Target, GTP cyclohydrolase from Actinomycetes (possibly one domain of it): MFLLLLHYDDGVLGELDALIPEHYAYVDRHMEAGTFLLTARRDPRVGGVILADGTDRARIEEITAEDPFLRTGRVRYEIIAIEPTRSALAGITV

Starting nanobody, numbered sequentially along the chain: QVQLVETGGGLVQPGGSLRLSCAASGFTGPIYGSGWARQVPGKGLEWVSYIYSSGDIYYQDSVKGRFTISRDNAKSTVYLQMNSLKPEDTAVYYCATISFDSSRGIVELSWGQGTQVTVSS

The predicted pose of the binder on its target:
Amino acid sequence: MFLLLLHYDDGVLGELDALIPEHYAYVDRHMEAGTFLLTARRDPRVGGVILADGTDRARIEEITAEDPFLRTGRVRYEIIAIEPTRSALAGITV
Amino acid sequence: QVQLVETGGGLVQPGGSLRLSCAASGFTGPIYGSGWARQVPGKGLEWVSYIYSSGDIYYQDSVKGRFTISRDNAKSTVYLQMNSLKPEDTAVYYCATISFDSSRGIVELSWGQGTQVTVSS
């Protein structure tokens, strides 16, 4: 399982807002595939968070590289491998 | 540090051809996508073409049928074949890659320094 942290450069929010339809289409494809389990906007809006299922790190890297937000050159994905220890959420294998 | 080196720019007459090359080095993980953007004088940066890790390809409408993107994964190199060049294609062409930095755990886009393409009679 992976925690995906999106990091935004300062002043990019207007450019990201123009890309939201493409970004949500990307997110929805991977939610329908069962890879993305949860997506969230950070508050304040300096990035985002995605909880991703799977064990193949190279596949998760490939999936994150598909995000239209990366084409701005002002967004980065940080990929953190995690092992769930407890969950109140359905669909999480502990 | 990822470094991208563009070559193949220059001065060409309308209707001519150029082939751009972009060699990537200094990466610590896989490259997941590569492409070309251009800075047209007096305009913003615009994407020209991009090849995804899946092999899917994007072309801007104004270059479709004239430009061809290709890659050589063994050489970490991406190419842009530009045929039937027009004065409107005059720009600085930048190579870009999306890659994984294994030391930071980060997926991000990197830019080259650019190569000038001038189409003039």

All structures, and all judgments of whether binding rose, fell or held steady, were computed rather than measured.

## Variant 1: Glu108Asp

Glu108Asp shortened an acidic side chain in the binder's CDR3 loop that lay against target Arg76. The substitution was predicted to make the binder less sticky toward the target, so the starting sequence remained the working design. Asp108 still touched Arg76, but its shorter reach may have placed the negative charge less well.

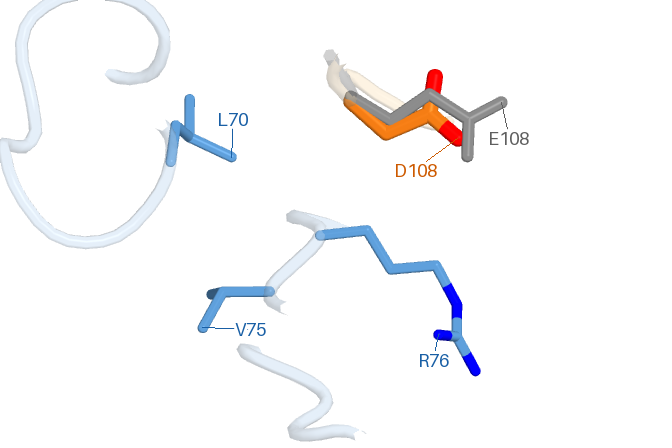
Glu108Asp, with the old side chain in gray, the new one in orange, and target Leu70, Val75 and Arg76 in blue. Only one of the repeated predictions is pictured each time, with dashes for its possible hydrogen bonds; a bond that most other predictions lack is treated as absent in the text.

## Variant 2: Ile98Met

Ile98Met replaced a branched CDR3 residue that rested on Ala65 and Leu70, in a helical part of the target. Applied to the working design, it strongly disfavored predicted binding and was discarded. No reliable complex was obtained. Methionine is also hydrophobic, which suggested that isoleucine's shape or rigidity mattered.

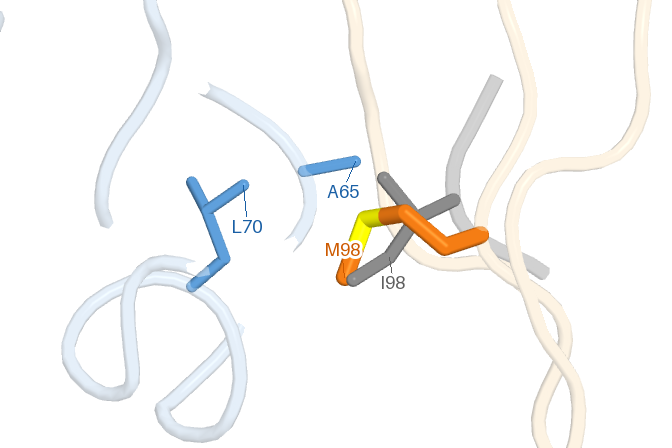
Ile98Met beside target Ala65 and Leu70.

## Variant 3: Tyr52Phe

Tyr52Phe removed the hydroxyl from a CDR2 ring that only grazed target Arg71. Carrying it, the binder was expected to attach more firmly, and this variant became the working design. Both Phe52 and binder Tyr50 now packed against Arg71. Losing the hydroxyl may have let the rings settle closer to the arginine.

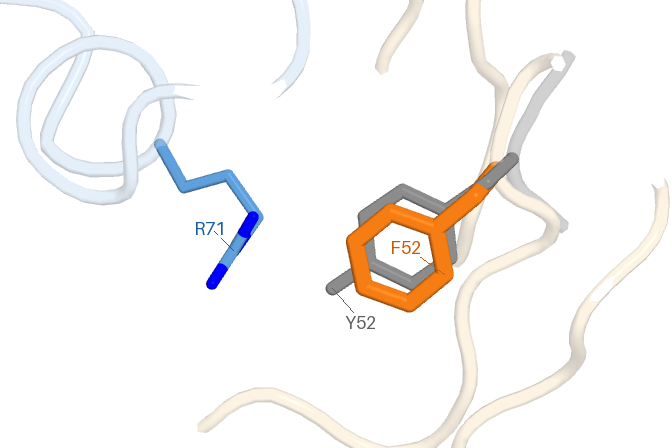
Tyr52Phe beside target Arg71.

## Variant 4: Ile98Phe

Ile98Phe put an aromatic ring at the binder position touching target Ala65 and Leu70. In the model, this left the binder far less sticky, and isoleucine was retained. The binder could not be placed with confidence, possibly because the ring was too large for the space.

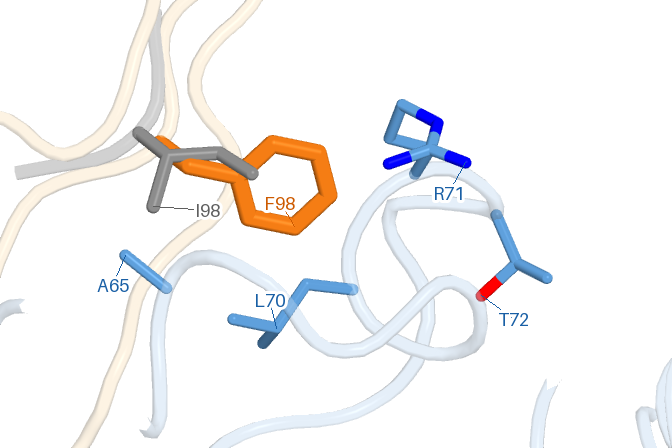
Ile98Phe overlaid on the earlier design's pose, with target Ala65, Leu70, Arg71 and Thr72.

## Variant 5: Ile106Lys

Ile106Lys introduced a positive charge where CDR3 lay across Arg76 and Glu78 of a target strand. It weighed heavily against computed binding and was dropped. The bound arrangement was uncertain. Although lysine could in principle pair with Glu78, it may have been repelled by Arg76, or supported the loop's strand-like shape less well than β-branched isoleucine.

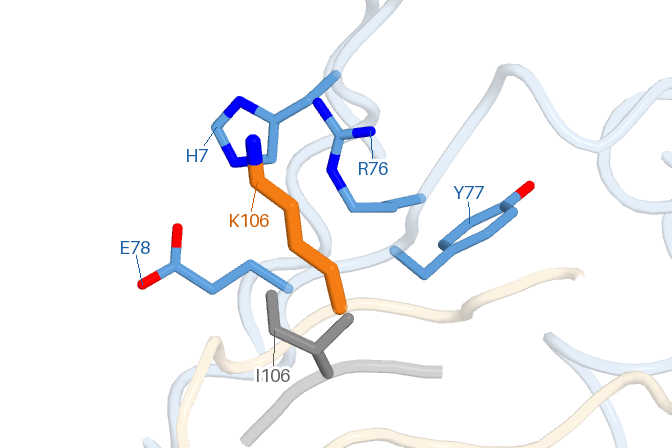
Ile106Lys overlaid on the earlier design's pose, with target His7, Arg76, Tyr77 and Glu78.

## Variant 6: Ile98Ala

Ile98Ala trimmed the binder side chain resting on target Ala65 and Leu70 to a methyl group. The variant was predicted to attach much less firmly and was set aside. It gave no dependable pose, and alanine was probably too small to maintain the hydrophobic contact.

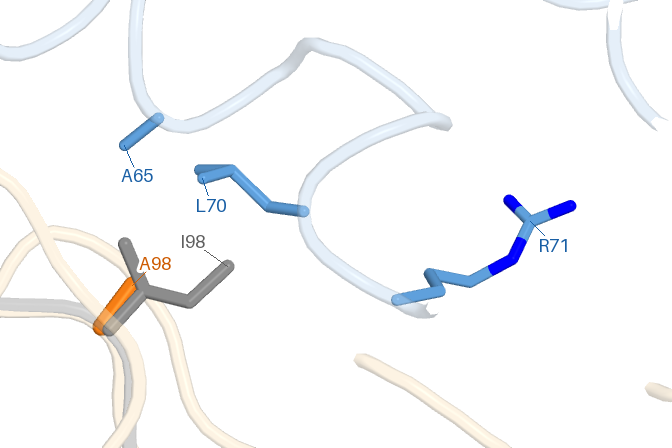
Ile98Ala with target Ala65, Leu70 and Arg71.

## Variant 7: Tyr32Thr

Tyr32Thr replaced a CDR1 tyrosine that hydrogen-bonded to target Glu61 and lay along Glu61, Glu62 and Ala65. Predicted stickiness fell sharply, and tyrosine was kept. The complex could not be modelled reliably. Threonine has a hydroxyl too, but presumably lacked the reach and surface to cover this helix.

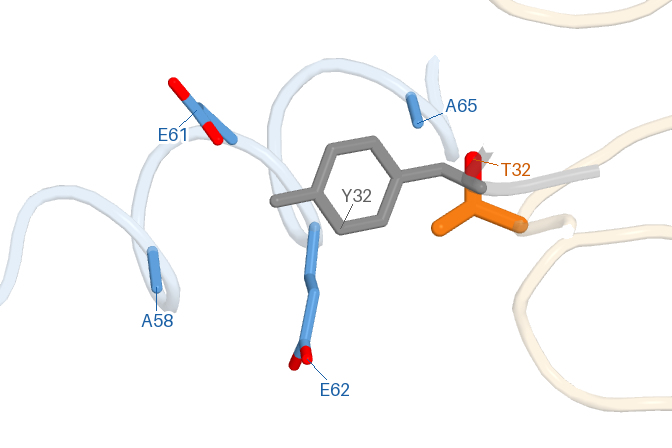
Tyr32Thr with target Ala58, Glu61, Glu62 and Ala65.

## Variant 8: Tyr32Asp

Tyr32Asp exchanged the same binder ring, facing target Glu61, Glu62 and Ala65, for a short acid. It strongly disfavored modelled binding and was not adopted. No clear binding mode emerged. Loss of the ring was likely compounded by repulsion from the two glutamates.

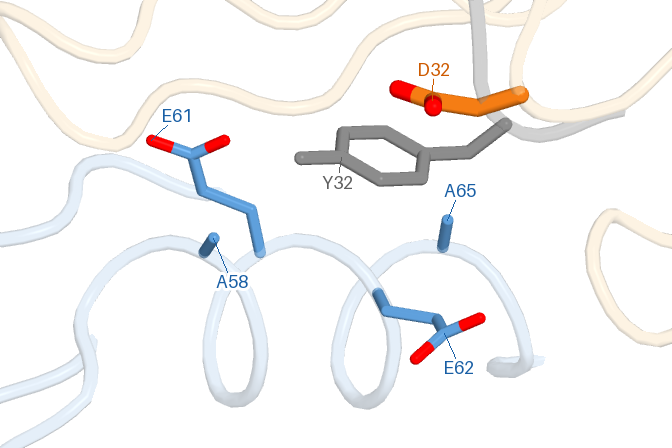
Tyr32Asp overlaid on the earlier design's pose, with target Ala58, Glu61, Glu62 and Ala65.

## Variant 9: Glu108Gln

Glu108Gln neutralized the binder residue lying against target Arg76 while preserving its length. With it, the binder was expected to hold far less firmly, so glutamate stayed. The pose was uncertain, but the milder penalty for aspartate suggested that charge mattered more here than length.

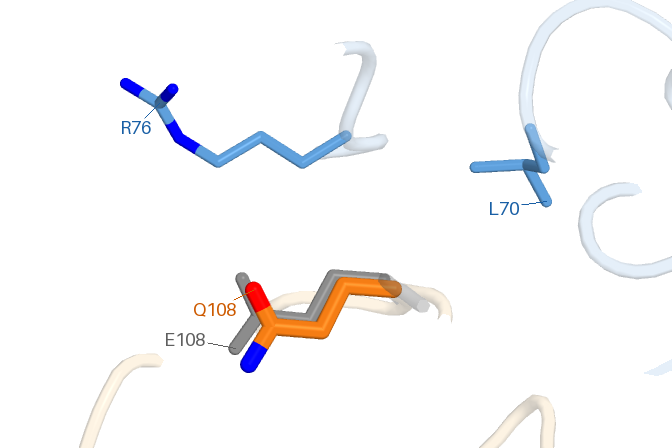
Glu108Gln with target Leu70 and Arg76.

## Variant 10: Val107Phe

Val107Phe enlarged a CDR3 residue that touched target Glu61 and Ala65 and shared a backbone hydrogen bond with target Tyr77. It rendered the binder much less sticky in the prediction and was discarded.

Phe107 additionally reached target Thr64, Leu70 and Ile79 and leaned on Tyr77, but the backbone bond was gone. Binder Phe52 shifted from target Arg71 to Glu66, while binder Ser53 and Ile98 stopped packing against target Glu62 and Ala65, respectively. The ring appeared to win its own contacts by displacing the surrounding interface.

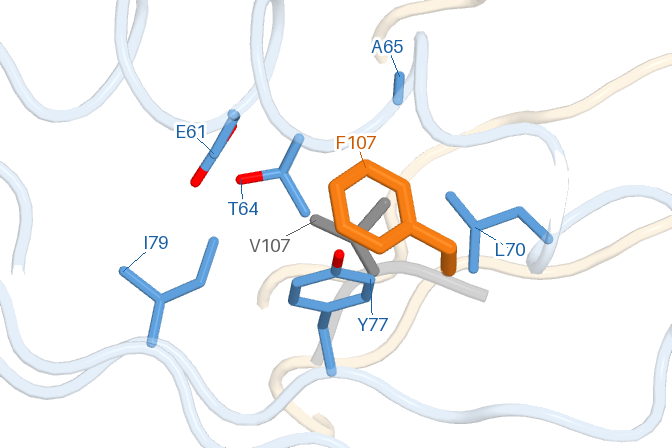
Val107Phe with target Glu61, Thr64, Ala65, Leu70, Tyr77 and Ile79.

## Variant 11: Ser53Arg

Ser53Arg placed a long cation where a small CDR2 residue touched and hydrogen-bonded to target Glu62. Applied to the working design, it was highly unfavorable for predicted binding and was dropped. No trustworthy complex resulted. Despite its complementary charge, arginine may have had too little room.

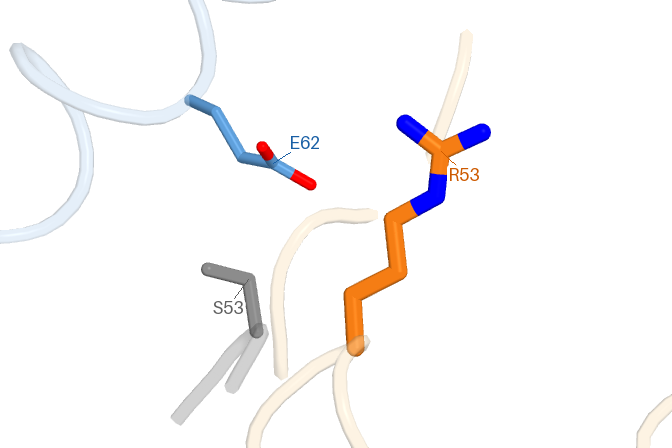
Ser53Arg beside target Glu62.

## Variant 12: Tyr32Phe

Tyr32Phe kept the binder ring lying on target Glu61, Glu62 and Ala65 but removed its hydroxyl. The variant was computed to attach far less firmly, and the working design stood. Phe32 touched the same three residues without hydrogen-bonding to Glu61. Binder Ser53 also lost its bond to target Glu62, and binder Tyr50 and Phe52 no longer packed against target Arg71. The hydroxyl may therefore have helped to orient the binder in this design.

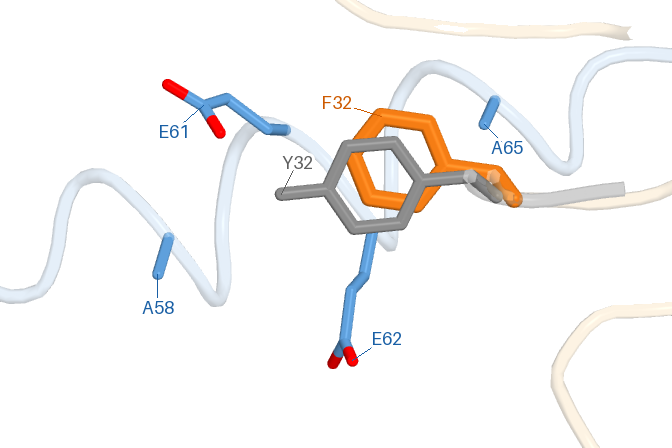
Tyr32Phe with target Ala58, Glu61, Glu62 and Ala65.

## Variant 13: Tyr32Gln

Tyr32Gln put a flexible amide in place of the binder tyrosine that bonded to target Glu61 and covered its helix. The binder was predicted to become far less sticky, and the substitution was not kept. Its placement was unresolved, but hydrogen-bonding ability without a ring seemed insufficient.

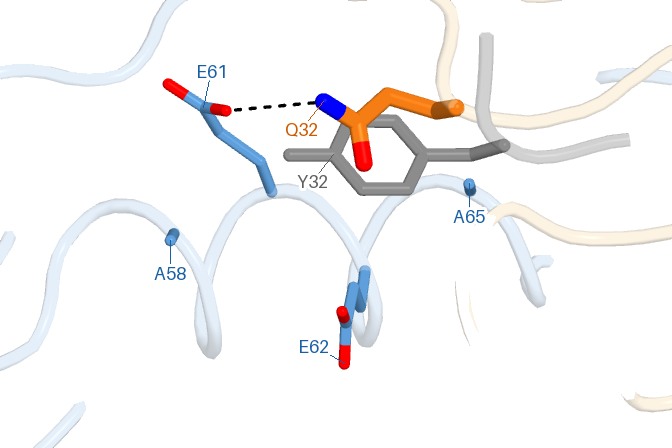
Tyr32Gln with target Ala58, Glu61, Glu62 and Ala65.

## Variant 14: Phe100Leu

Phe100Leu swapped a CDR3 ring resting on target Glu61 for a smaller aliphatic group. It favored predicted binding and joined Tyr52Phe in the working design. Leu100 still touched Glu61, although binder Tyr32 lost its hydrogen bond to that residue and binder Ser53 lost both its bond and its packing with target Glu62. These contacts did not explain the gain. They did suggest that the Tyr32 bond alone was not the whole reason tyrosine was preferred.

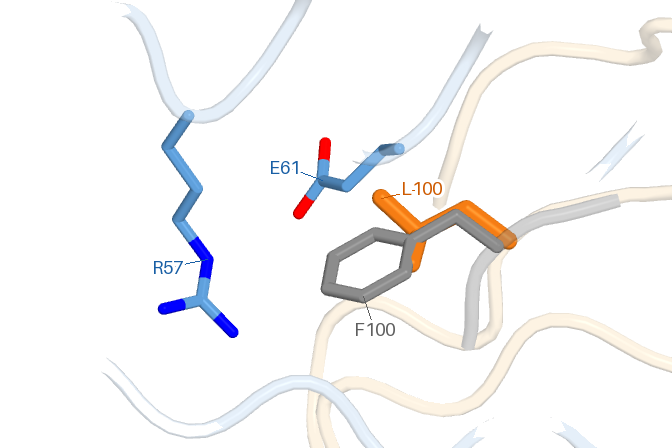
Phe100Leu with target Arg57 and Glu61.

## Variant 15: Ile98Tyr

Ile98Tyr brought a hydroxyl-bearing ring to the binder's contact with target Ala65 and Leu70. Carrying it, the binder was expected to attach much more weakly, and isoleucine again remained. No convincing pose was found. Together with methionine, phenylalanine and alanine, this pointed to a site closely matched to isoleucine's size and branching.

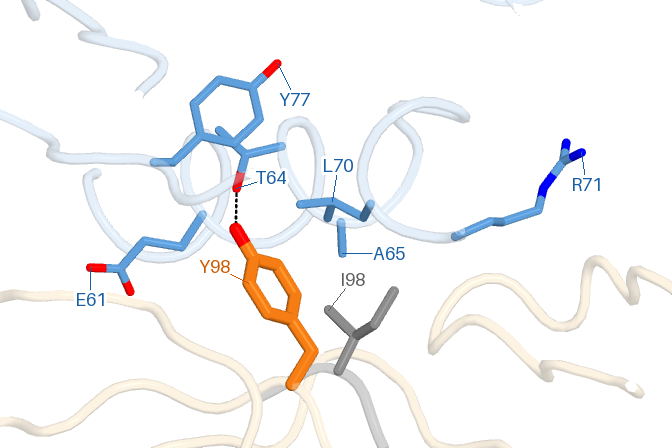
Ile98Tyr with target Glu61, Thr64, Ala65, Leu70, Arg71 and Tyr77.

## Variant 16: Leu109Ile

Leu109Ile moved the branch point of a CDR3 side chain that, in the working design, touched target Arg71 and Gly73. It made the modelled binder much less sticky and was set aside. Ile109 kept the Gly73 contact, now shared by binder Trp111, but no longer reached Arg71. Branching nearer the backbone may have spoiled the fit, though the penalty was large for so small a change in contacts.

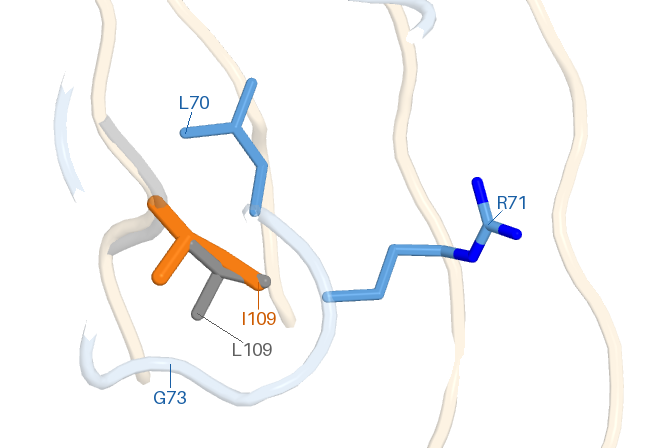
Leu109Ile with target Leu70, Arg71 and Gly73.

## Variant 17: Gly33Met

Gly33Met added a side chain at a CDR1 position that had no consistent contact with the target. It favored computed binding and was carried into the working design. Met33 lay against target Arg71, and binder Tyr50 gained a hydrogen bond to the same arginine. Binder Tyr32 recovered its bond to target Glu61, and binder Phe52 met target Glu66. Methionine probably filled unused space beside Arg71 and steadied the neighboring residues.

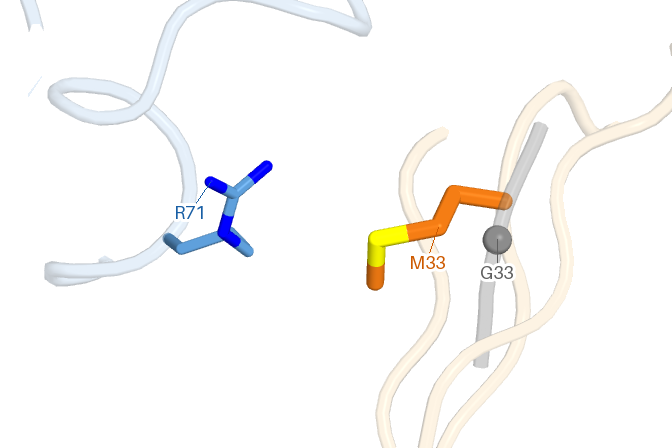
Gly33Met beside target Arg71.

## Final design

The best design carried Gly33Met/Tyr52Phe/Phe100Leu and was predicted to bind far better than the starting nanobody, with a confidently modelled interface.

Final sequence: QVQLVETGGGLVQPGGSLRLSCAASGFTGPIYMSGWARQVPGKGLEWVSYIFSSGDIYYQDSVKGRFTISRDNAKSTVYLQMNSLKPEDTAVYYCATISLDSSRGIVELSWGQGTQVTVSS

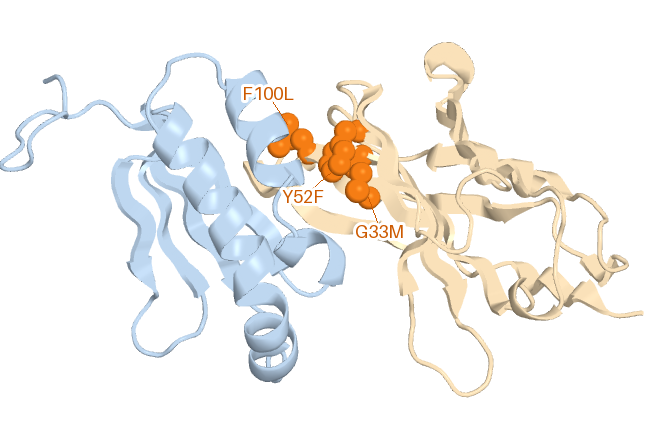
The whole final complex, with the target in pale blue, the binder in pale orange and the Gly33Met/Tyr52Phe/Phe100Leu side chains as orange spheres.

## What the predictions favored

Along the target's acidic helix, the predictions favored tyrosine at binder position 32, covering target Glu61, Glu62 and Ala65 and hydrogen-bonding to Glu61. Nearby, leucine was preferred to phenylalanine at binder position 100, and the binder's small Ser53, bonded to target Glu62, was preferred to arginine. Phenylalanine did better than tyrosine at binder position 52, where it ended against target Glu66.

Target Ala65 and its surroundings suited the compact, branched side chains of binder Ile98 and Val107. CDR3 also paired with the target strand through backbone bonds from Gly105 to target Ile79 and from Val107 to target Tyr77. Binder Ile106 lay across that strand, and binder Glu108 formed a salt bridge with target Arg76, apparently needing both its charge and its length. Target Arg71 was enclosed by binder Met33, Trp47, Tyr50 and Leu109, with hydrogen bonds from Tyr50 and, to the arginine's backbone, from framework Trp47.

The predictions argued against replacing binder Tyr32 or Ile98, adding a ring at 107, shortening or neutralizing Glu108, shifting the branch at 109, or placing long cations at 53 or 106 merely because a target glutamate lay close. They favored keeping that core intact and adjusting hydrophobic contacts around it, with methionine at 33, phenylalanine at 52 and leucine at 100.